The target is a Ycf34 family protein, or possibly one domain of it, and the binder is a 73-residue miniprotein.

Target sequence: MCICVNCAYVDRCQTYHTVETVHQQPHLSEEPDFEPVHPLINVNLYDHGQGMEWDVVGCESFTEETGRWARLRPGELIPT

Starting binder: HLVRYEVRVIDKDGEEVRIFNSKEEALNFIVSKTRPYAGGRINLYPRKGEMIIHVFYDDDLDVEMIIRKRRLN

Backbone model:
Amino acid sequence: MCICVNCAYVDRCQTYHTVETVHQQPHLSEEPDFEPVHPLINVNLYDHGQGMEWDVVGCESFTEETGRWARLRPGELIPT
Amino acid sequence: HLVRYEVRVIDKDGEEVRIFNSKEEALNFIVSKTRPYAGGRINLYPRKGEMIIHVFYDDDLDVEMIIRKRRLN
């Protein structure tokens, strides 16, 4: 599960912006300006190895703000 | 303006450079290079105009990739 959806920087974070691109998801911001320190990404395979996702599982810059993504996009489903 | 995305891959076998017409294609290539390391760790180091990707398996740095945005006049 990606921790970034509960991070204060989610809409400014260059790492999350890249994750959005990899997952073909819309961007919260087109010009993210925050460079996080040591994001950790786990690579998951699915669909018999045909699909792959990047899952941010840690980050030294993580600043917990539970529900921040959902507050920025009210009424939208949180991407997985 | 013509925008291209250069991906440099550095591993035990040496260095490979590929050029892509879109960021999506470049990132898909990077994702494909991480496939043998399922269960491993990736560190991203975003910089203005580029991003460095480090792929670790069993705590060893096995692959370094650099994606850079290039503007051609």

The target's site includes a helix (Gln14, Thr15, Thr18, Thr21, Val22), strands (Leu40 to Val43, Leu45, Gln50 to Met52, Trp54) and neighbouring loops. All structures and binding changes here come from computer prediction, and none is measured in a laboratory. Each step makes replacements in the running best, initially the starting binder, which has no reliable placement on the target.

Step 1. Are Val31Ala, Leu44Thr and Arg47Ala together predicted to favour binding or disfavour it?

Result: They disfavour it in the model. The binder loses side-chain bulk in its first helix (31) and third strand (44, 47). Neither version docks convincingly, so contacts cannot explain the decline.

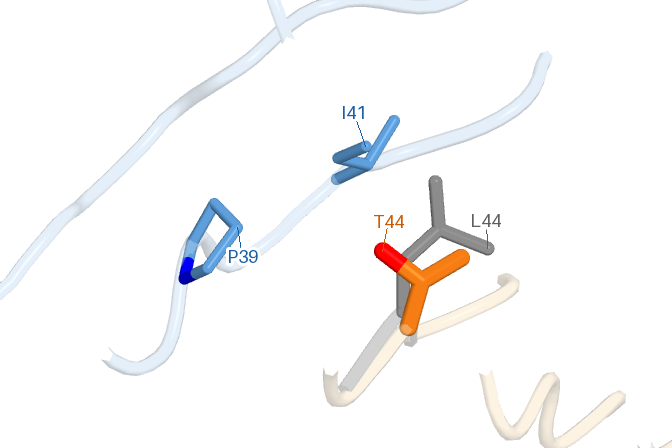
Leu44Thr near target Pro39 and Ile41, with the old side chain gray, the new one orange and target residues blue. Throughout, dashed lines are the polar contacts of just the one model drawn; the description keeps to bonds found in a majority of the models.

Step 2. Is the Leu27Arg, Leu44Ser variant predicted to be affinity-enhancing, affinity-reducing or neutral?

Result: Affinity-reducing, by prediction. Hydrophobic leucines in the helix and third strand become charged and polar, respectively. Losing nonpolar surface may matter, but the placement remains uncertain.

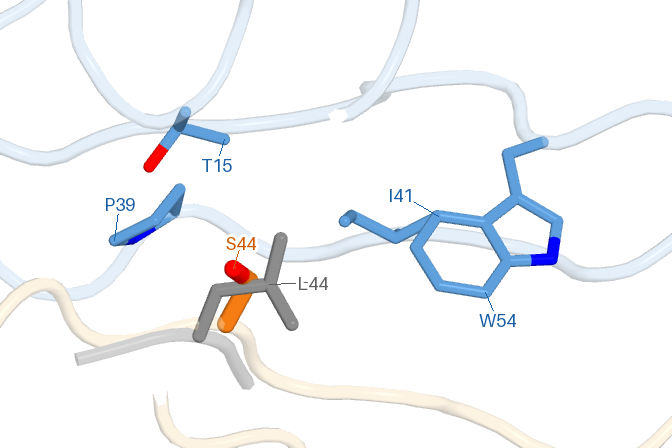
Leu44Ser near target Thr15, Pro39, Ile41 and Trp54.

Step 3. Is Ile42Leu expected to render the binder less effective?

Result: No; about equally effective in the model, so it is not kept. A credible arrangement does appear: the binder's Leu42 pairs its backbone with target Ile41, while its side chain rests against target Ile41, Val43 and Trp54, a hydrophobic patch suited to leucine.

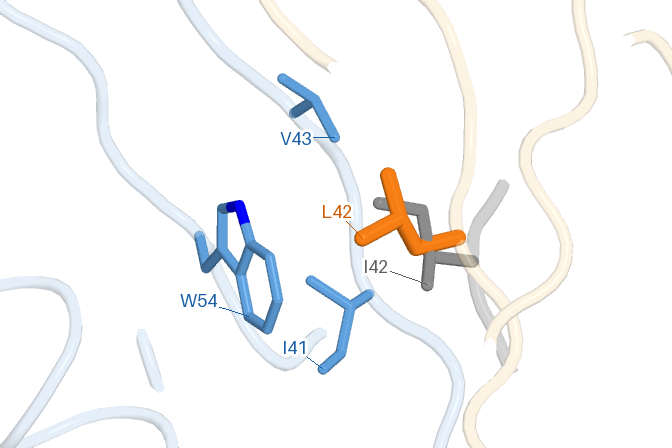
Ile42Leu with target Ile41, Val43 and Trp54.

Step 4. What consequence do Val31Ala, Thr34Gln and Pro46Leu have for predicted binding?

Result: Predicted binding becomes weaker. The helix gets a smaller side chain at 31 and a longer one at 34, and the strand loses a proline. With no dependable docking, none can be singled out.

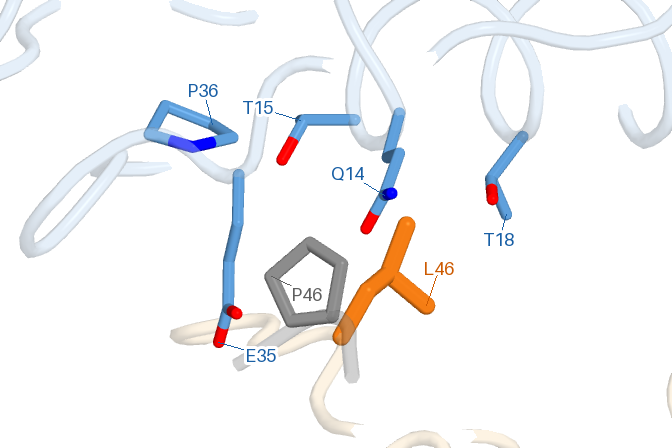
Pro46Leu near target Gln14, Thr15, Thr18, Glu35 and Pro36.

Step 5. Should the Arg35Ala, Ile42Ser, Leu44Lys variant be considered a predicted downgrade from the running best?

Result: Yes, a computed downgrade. The helix loses a positive charge, and the third strand trades two hydrophobic side chains for water-loving ones. That could impair folding or association, but no trustworthy complex emerges to show which.

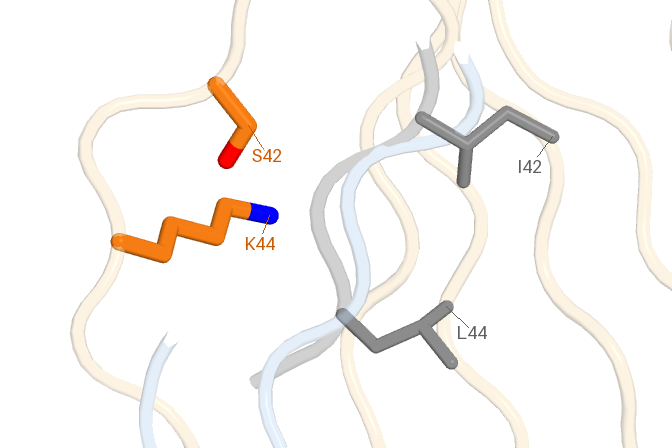
Leu44Lys and Ile42Ser, with no target residue close enough to draw.

Step 6. Do Leu27Ile, Val31Ile and Pro46Val favour predicted binding or disfavour it?

Result: Neither, it seems. All three positions stay nonpolar, and the binder still finds no definite seat. The starting binder remains the running best.

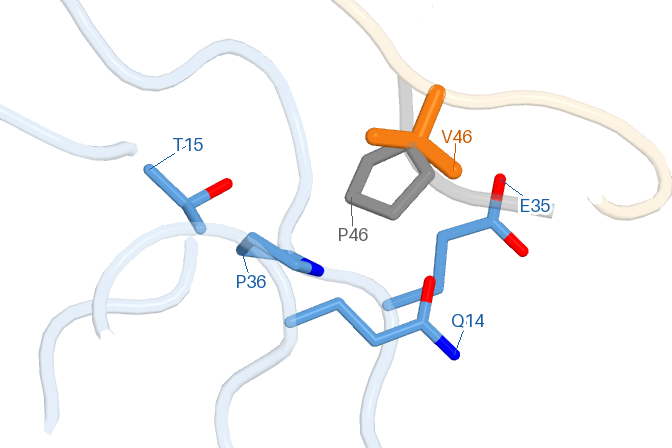
Pro46Val near target Gln14, Thr15, Glu35 and Pro36.

Step 7. Does the model class Ile42Thr with Leu44Met as affinity-enhancing, affinity-reducing or neutral?

Result: Affinity-reducing, as modelled. The third strand gains a hydroxyl at 42 and a flexible, unbranched chain at 44, with no reliable contacts to interpret. Every variant replacing Leu44 has fared worse, though always alongside other replacements.

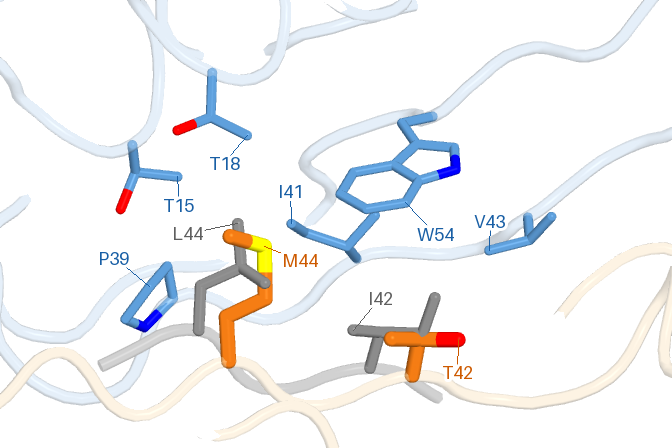
Leu44Met and Ile42Thr near target Pro39, Ile41, Val43 and Trp54.

Step 8. Are Leu27Tyr and Arg47Met predicted to make the binder less effective?

Result: No; roughly as effective by prediction, and neither is kept. The binder does settle into place, with its Tyr27 ring against Thr18 and Thr21 of the target helix and its Met47 just grazing target Glu35.

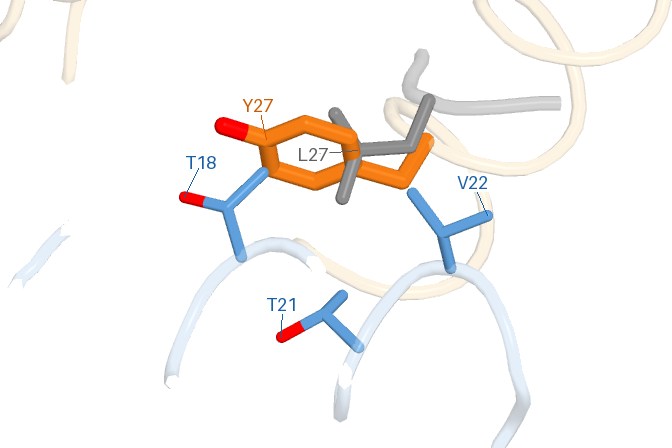
Leu27Tyr with target Thr18, Thr21 and Val22.

Step 9. What consequence is Pro46Gln expected to have for binding?

Result: Predicted binding becomes stronger, and this variant is the new running best. The previously unplaced binder now docks, with Gln46 in its third strand lying against target Gln14 and Glu35 and forming a backbone hydrogen bond to Glu35. Unlike proline, glutamine offers a backbone NH and a polar side chain, which plausibly suit these polar neighbours. Valine and leucine also have that NH but brought no gain in their combinations.

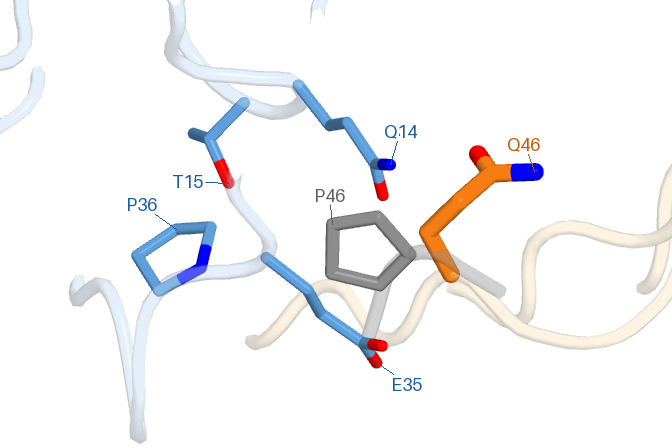
Pro46Gln with target Gln14, Thr15, Glu35 and Pro36.

Step 10. Would Met51Leu count as a predicted downgrade?

Result: No, essentially a lateral move in the model, so methionine stays. In the binder's fourth strand, Met51 leans on target Thr18, whereas the shorter leucine only brushes it. This contact seems to contribute little.

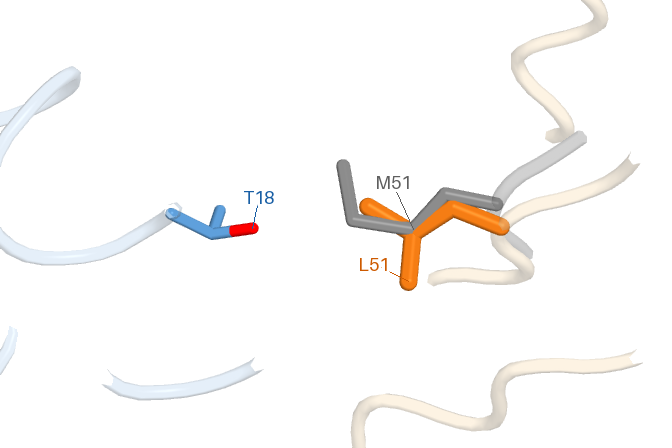
Met51Leu beside target Thr18.

Step 11. Are Val31Ala, Arg41Lys and Ile42Leu computed to favour binding or disfavour it?

Result: They strongly favour predicted binding, and all are carried forward. The binder's Ala31 keeps valine's contacts with target Val22 and Trp54 but gives up target Met52. Lys41 retains arginine's contact with target Leu40 and adds a hydrogen bond to target Asn42. Leu42 preserves isoleucine's backbone pairing and hydrophobic partners.

Elsewhere, the binder's Glu24 meets target Thr21, and its Asn28 and Thr34 form hydrogen bonds to target Gln24 and Trp54, respectively. A smaller residue at 31 may let the docked helix sit closer. However, alanine also appeared in steps 1 and 4, and Leu42 alone was neutral in step 3, so the credit belongs to the combination.

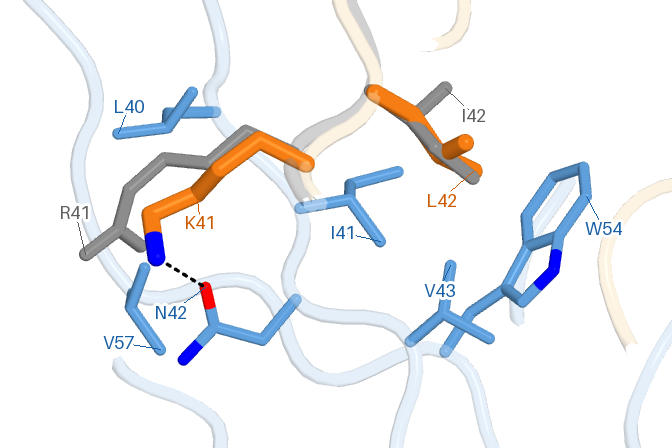
Ile42Leu and Arg41Lys with target Leu40, Ile41, Asn42, Val43 and Trp54.

Step 12. Is the Asn28Leu, Arg35Asn, Leu42Ile variant expected to be affinity-enhancing, affinity-reducing or neutral?

Result: Affinity-reducing, in the prediction. The binder's Leu28 touches target Val22 and Gln24 but loses asparagine's hydrogen bond to Gln24. Its Arg35 reached target Leu45 and bonded to the backbone of target Gly49, while the shorter Asn35 only contacts target Met52. Ile42 keeps leucine's partners, and binder Leu44 gains target Trp54. The lost hydrogen bonds are a plausible cause, though neither is tested alone.

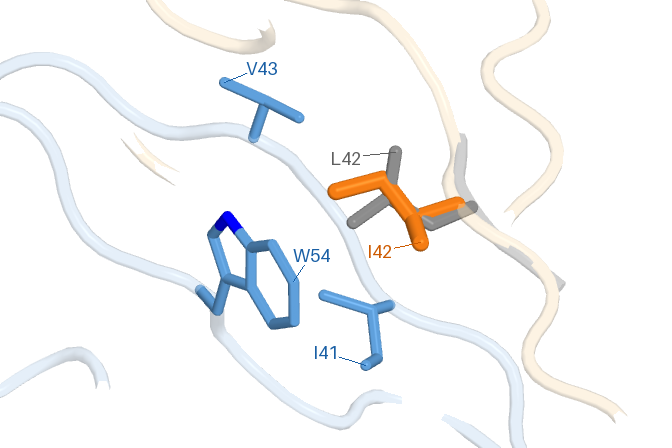
Leu42Ile with target Ile41, Val43 and Trp54.

Step 13. Do Ile30Met, Ala31Glu and Gln46Leu render the binder less effective in the model?

Result: Yes, far less effective by prediction, and it no longer docks reliably. Previously, binder Ile30 lay against target Trp54, Ala31 against target Val22 and Trp54, and Gln46 against target Glu35. Burying a glutamate's charge in that hydrophobic patch would be costly, although the other replacements may share the blame.

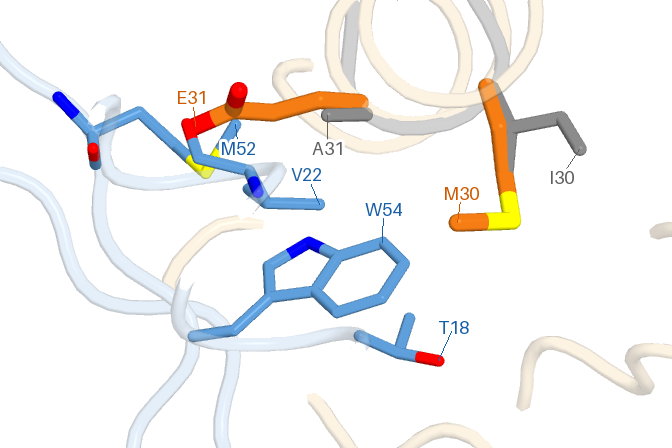
Ala31Glu and Ile30Met near target Thr18, Val22, Met52 and Trp54.

Step 14. What consequence do Ala31Gln and Gly39Ser have for computed binding?

Result: Predicted binding becomes much weaker, and the defined placement disappears. A long polar side chain again replaces the alanine facing target Val22 and Trp54. The binder's Gly39 had paired its backbone with target Val43, and serine may crowd that junction or resist its geometry. Either replacement could be responsible.

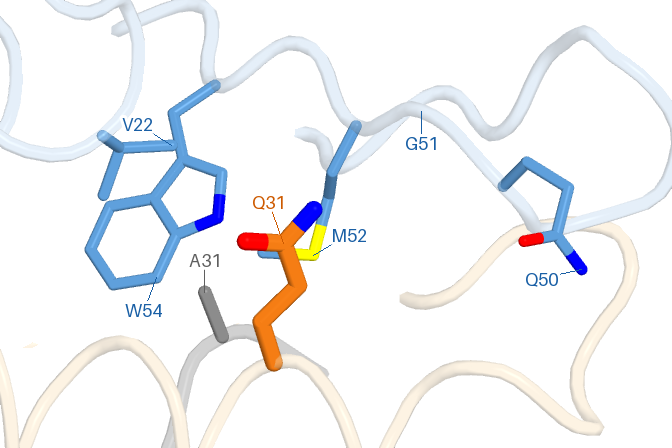
Ala31Gln near target Val22, Met52 and Trp54.

Step 15. Should Leu27Val with Asn43Lys be considered a downgrade in predicted binding?

Result: No, a predicted upgrade, and both join the running best. The binder's Val27 keeps leucine's contacts with target Thr18 and Thr21. Its Asn43 only skimmed target Pro39 and Leu40, whereas Lys43 rests against Leu40, probably through its hydrocarbon stem.

Binder Leu44 now contacts target Pro39 and pairs backbones with it, and binder Tyr45 meets target His38. This longer strand pairing may outweigh the losses: the hydrogen bonds from binder Asn28 to target Gln24 and from Gln46 to target Glu35, and the contact of Thr34 with target Val43.

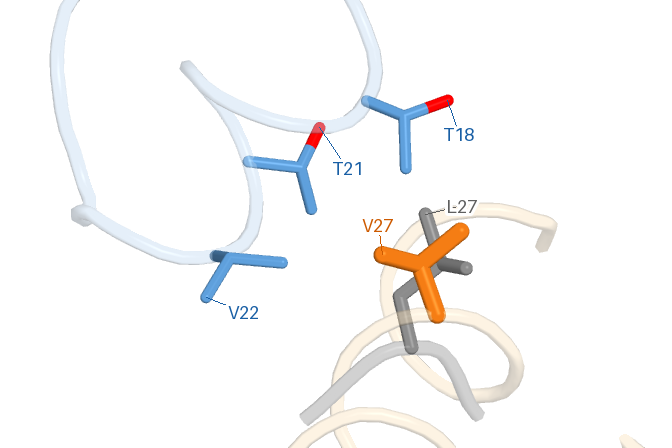
Leu27Val with target Thr18, Thr21 and Val22.

Step 16. Is Thr34Gln predicted to favour binding or disfavour it?

Result: It strongly disfavours predicted binding and is dropped. Like threonine, the binder's Gln34 touches and hydrogen-bonds to target Trp54, so its own contacts do not explain the fall. However, binder Ala31 loses target Trp54 and Lys41 loses target Leu40, while Met51 gains target Thr18. The longer side chain may push the binder out of alignment.

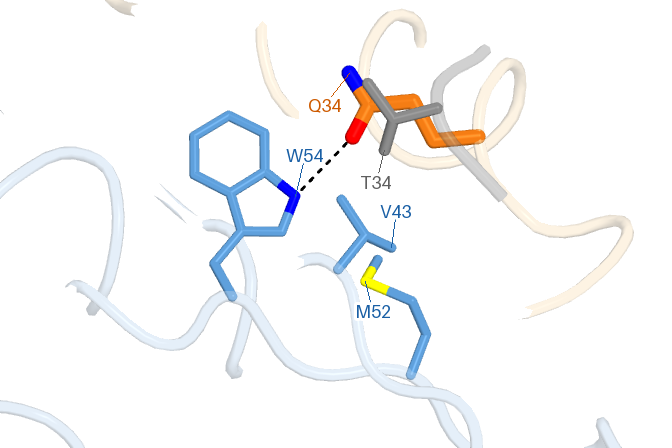
Thr34Gln with target Val43, Met52 and Trp54.

The best design overall comes from step 15 and carries Leu27Val, Val31Ala, Arg41Lys, Ile42Leu, Asn43Lys and Pro46Gln. It has a confidently modelled interface and is predicted to bind far better than the start.

Final binder: HLVRYEVRVIDKDGEEVRIFNSKEEAVNFIASKTRPYAGGKLKLYQRKGEMIIHVFYDDDLDVEMIIRKRRLN

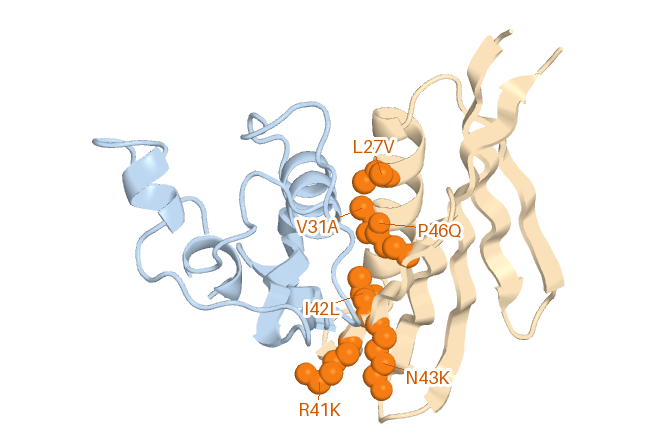
The whole final complex, with the target pale blue, the binder pale orange and side chains that differ from the start as orange spheres.

For this target, the predictions favour a strand that pairs with target Pro39 to Val43 and a helix that covers target Trp54 and Val22. In the binder's strand, that means glycines at 39 and 40 against the backbone of target Val43, hydrophobic leucines at 42 and 44 against target Ile41, and lysines at 41 and 43 beside target Leu40. At 46, polar glutamine is favoured, ending up against target Glu35 with a hydrogen bond to target Thr15.

In the binder's helix, the predictions favour a nonpolar residue at 27 against target Thr18 and Thr21, and Ile30, small Ala31 and compact Thr34 around target Trp54. Long Arg35 reaches the backbone of target Gly49 and Gln50. The clearest thing to avoid is glutamine at 34. Evidence from combined replacements also argues against long polar or charged residues at 31, serine at 39, shortening Arg35, and polar residues at 42 or 44.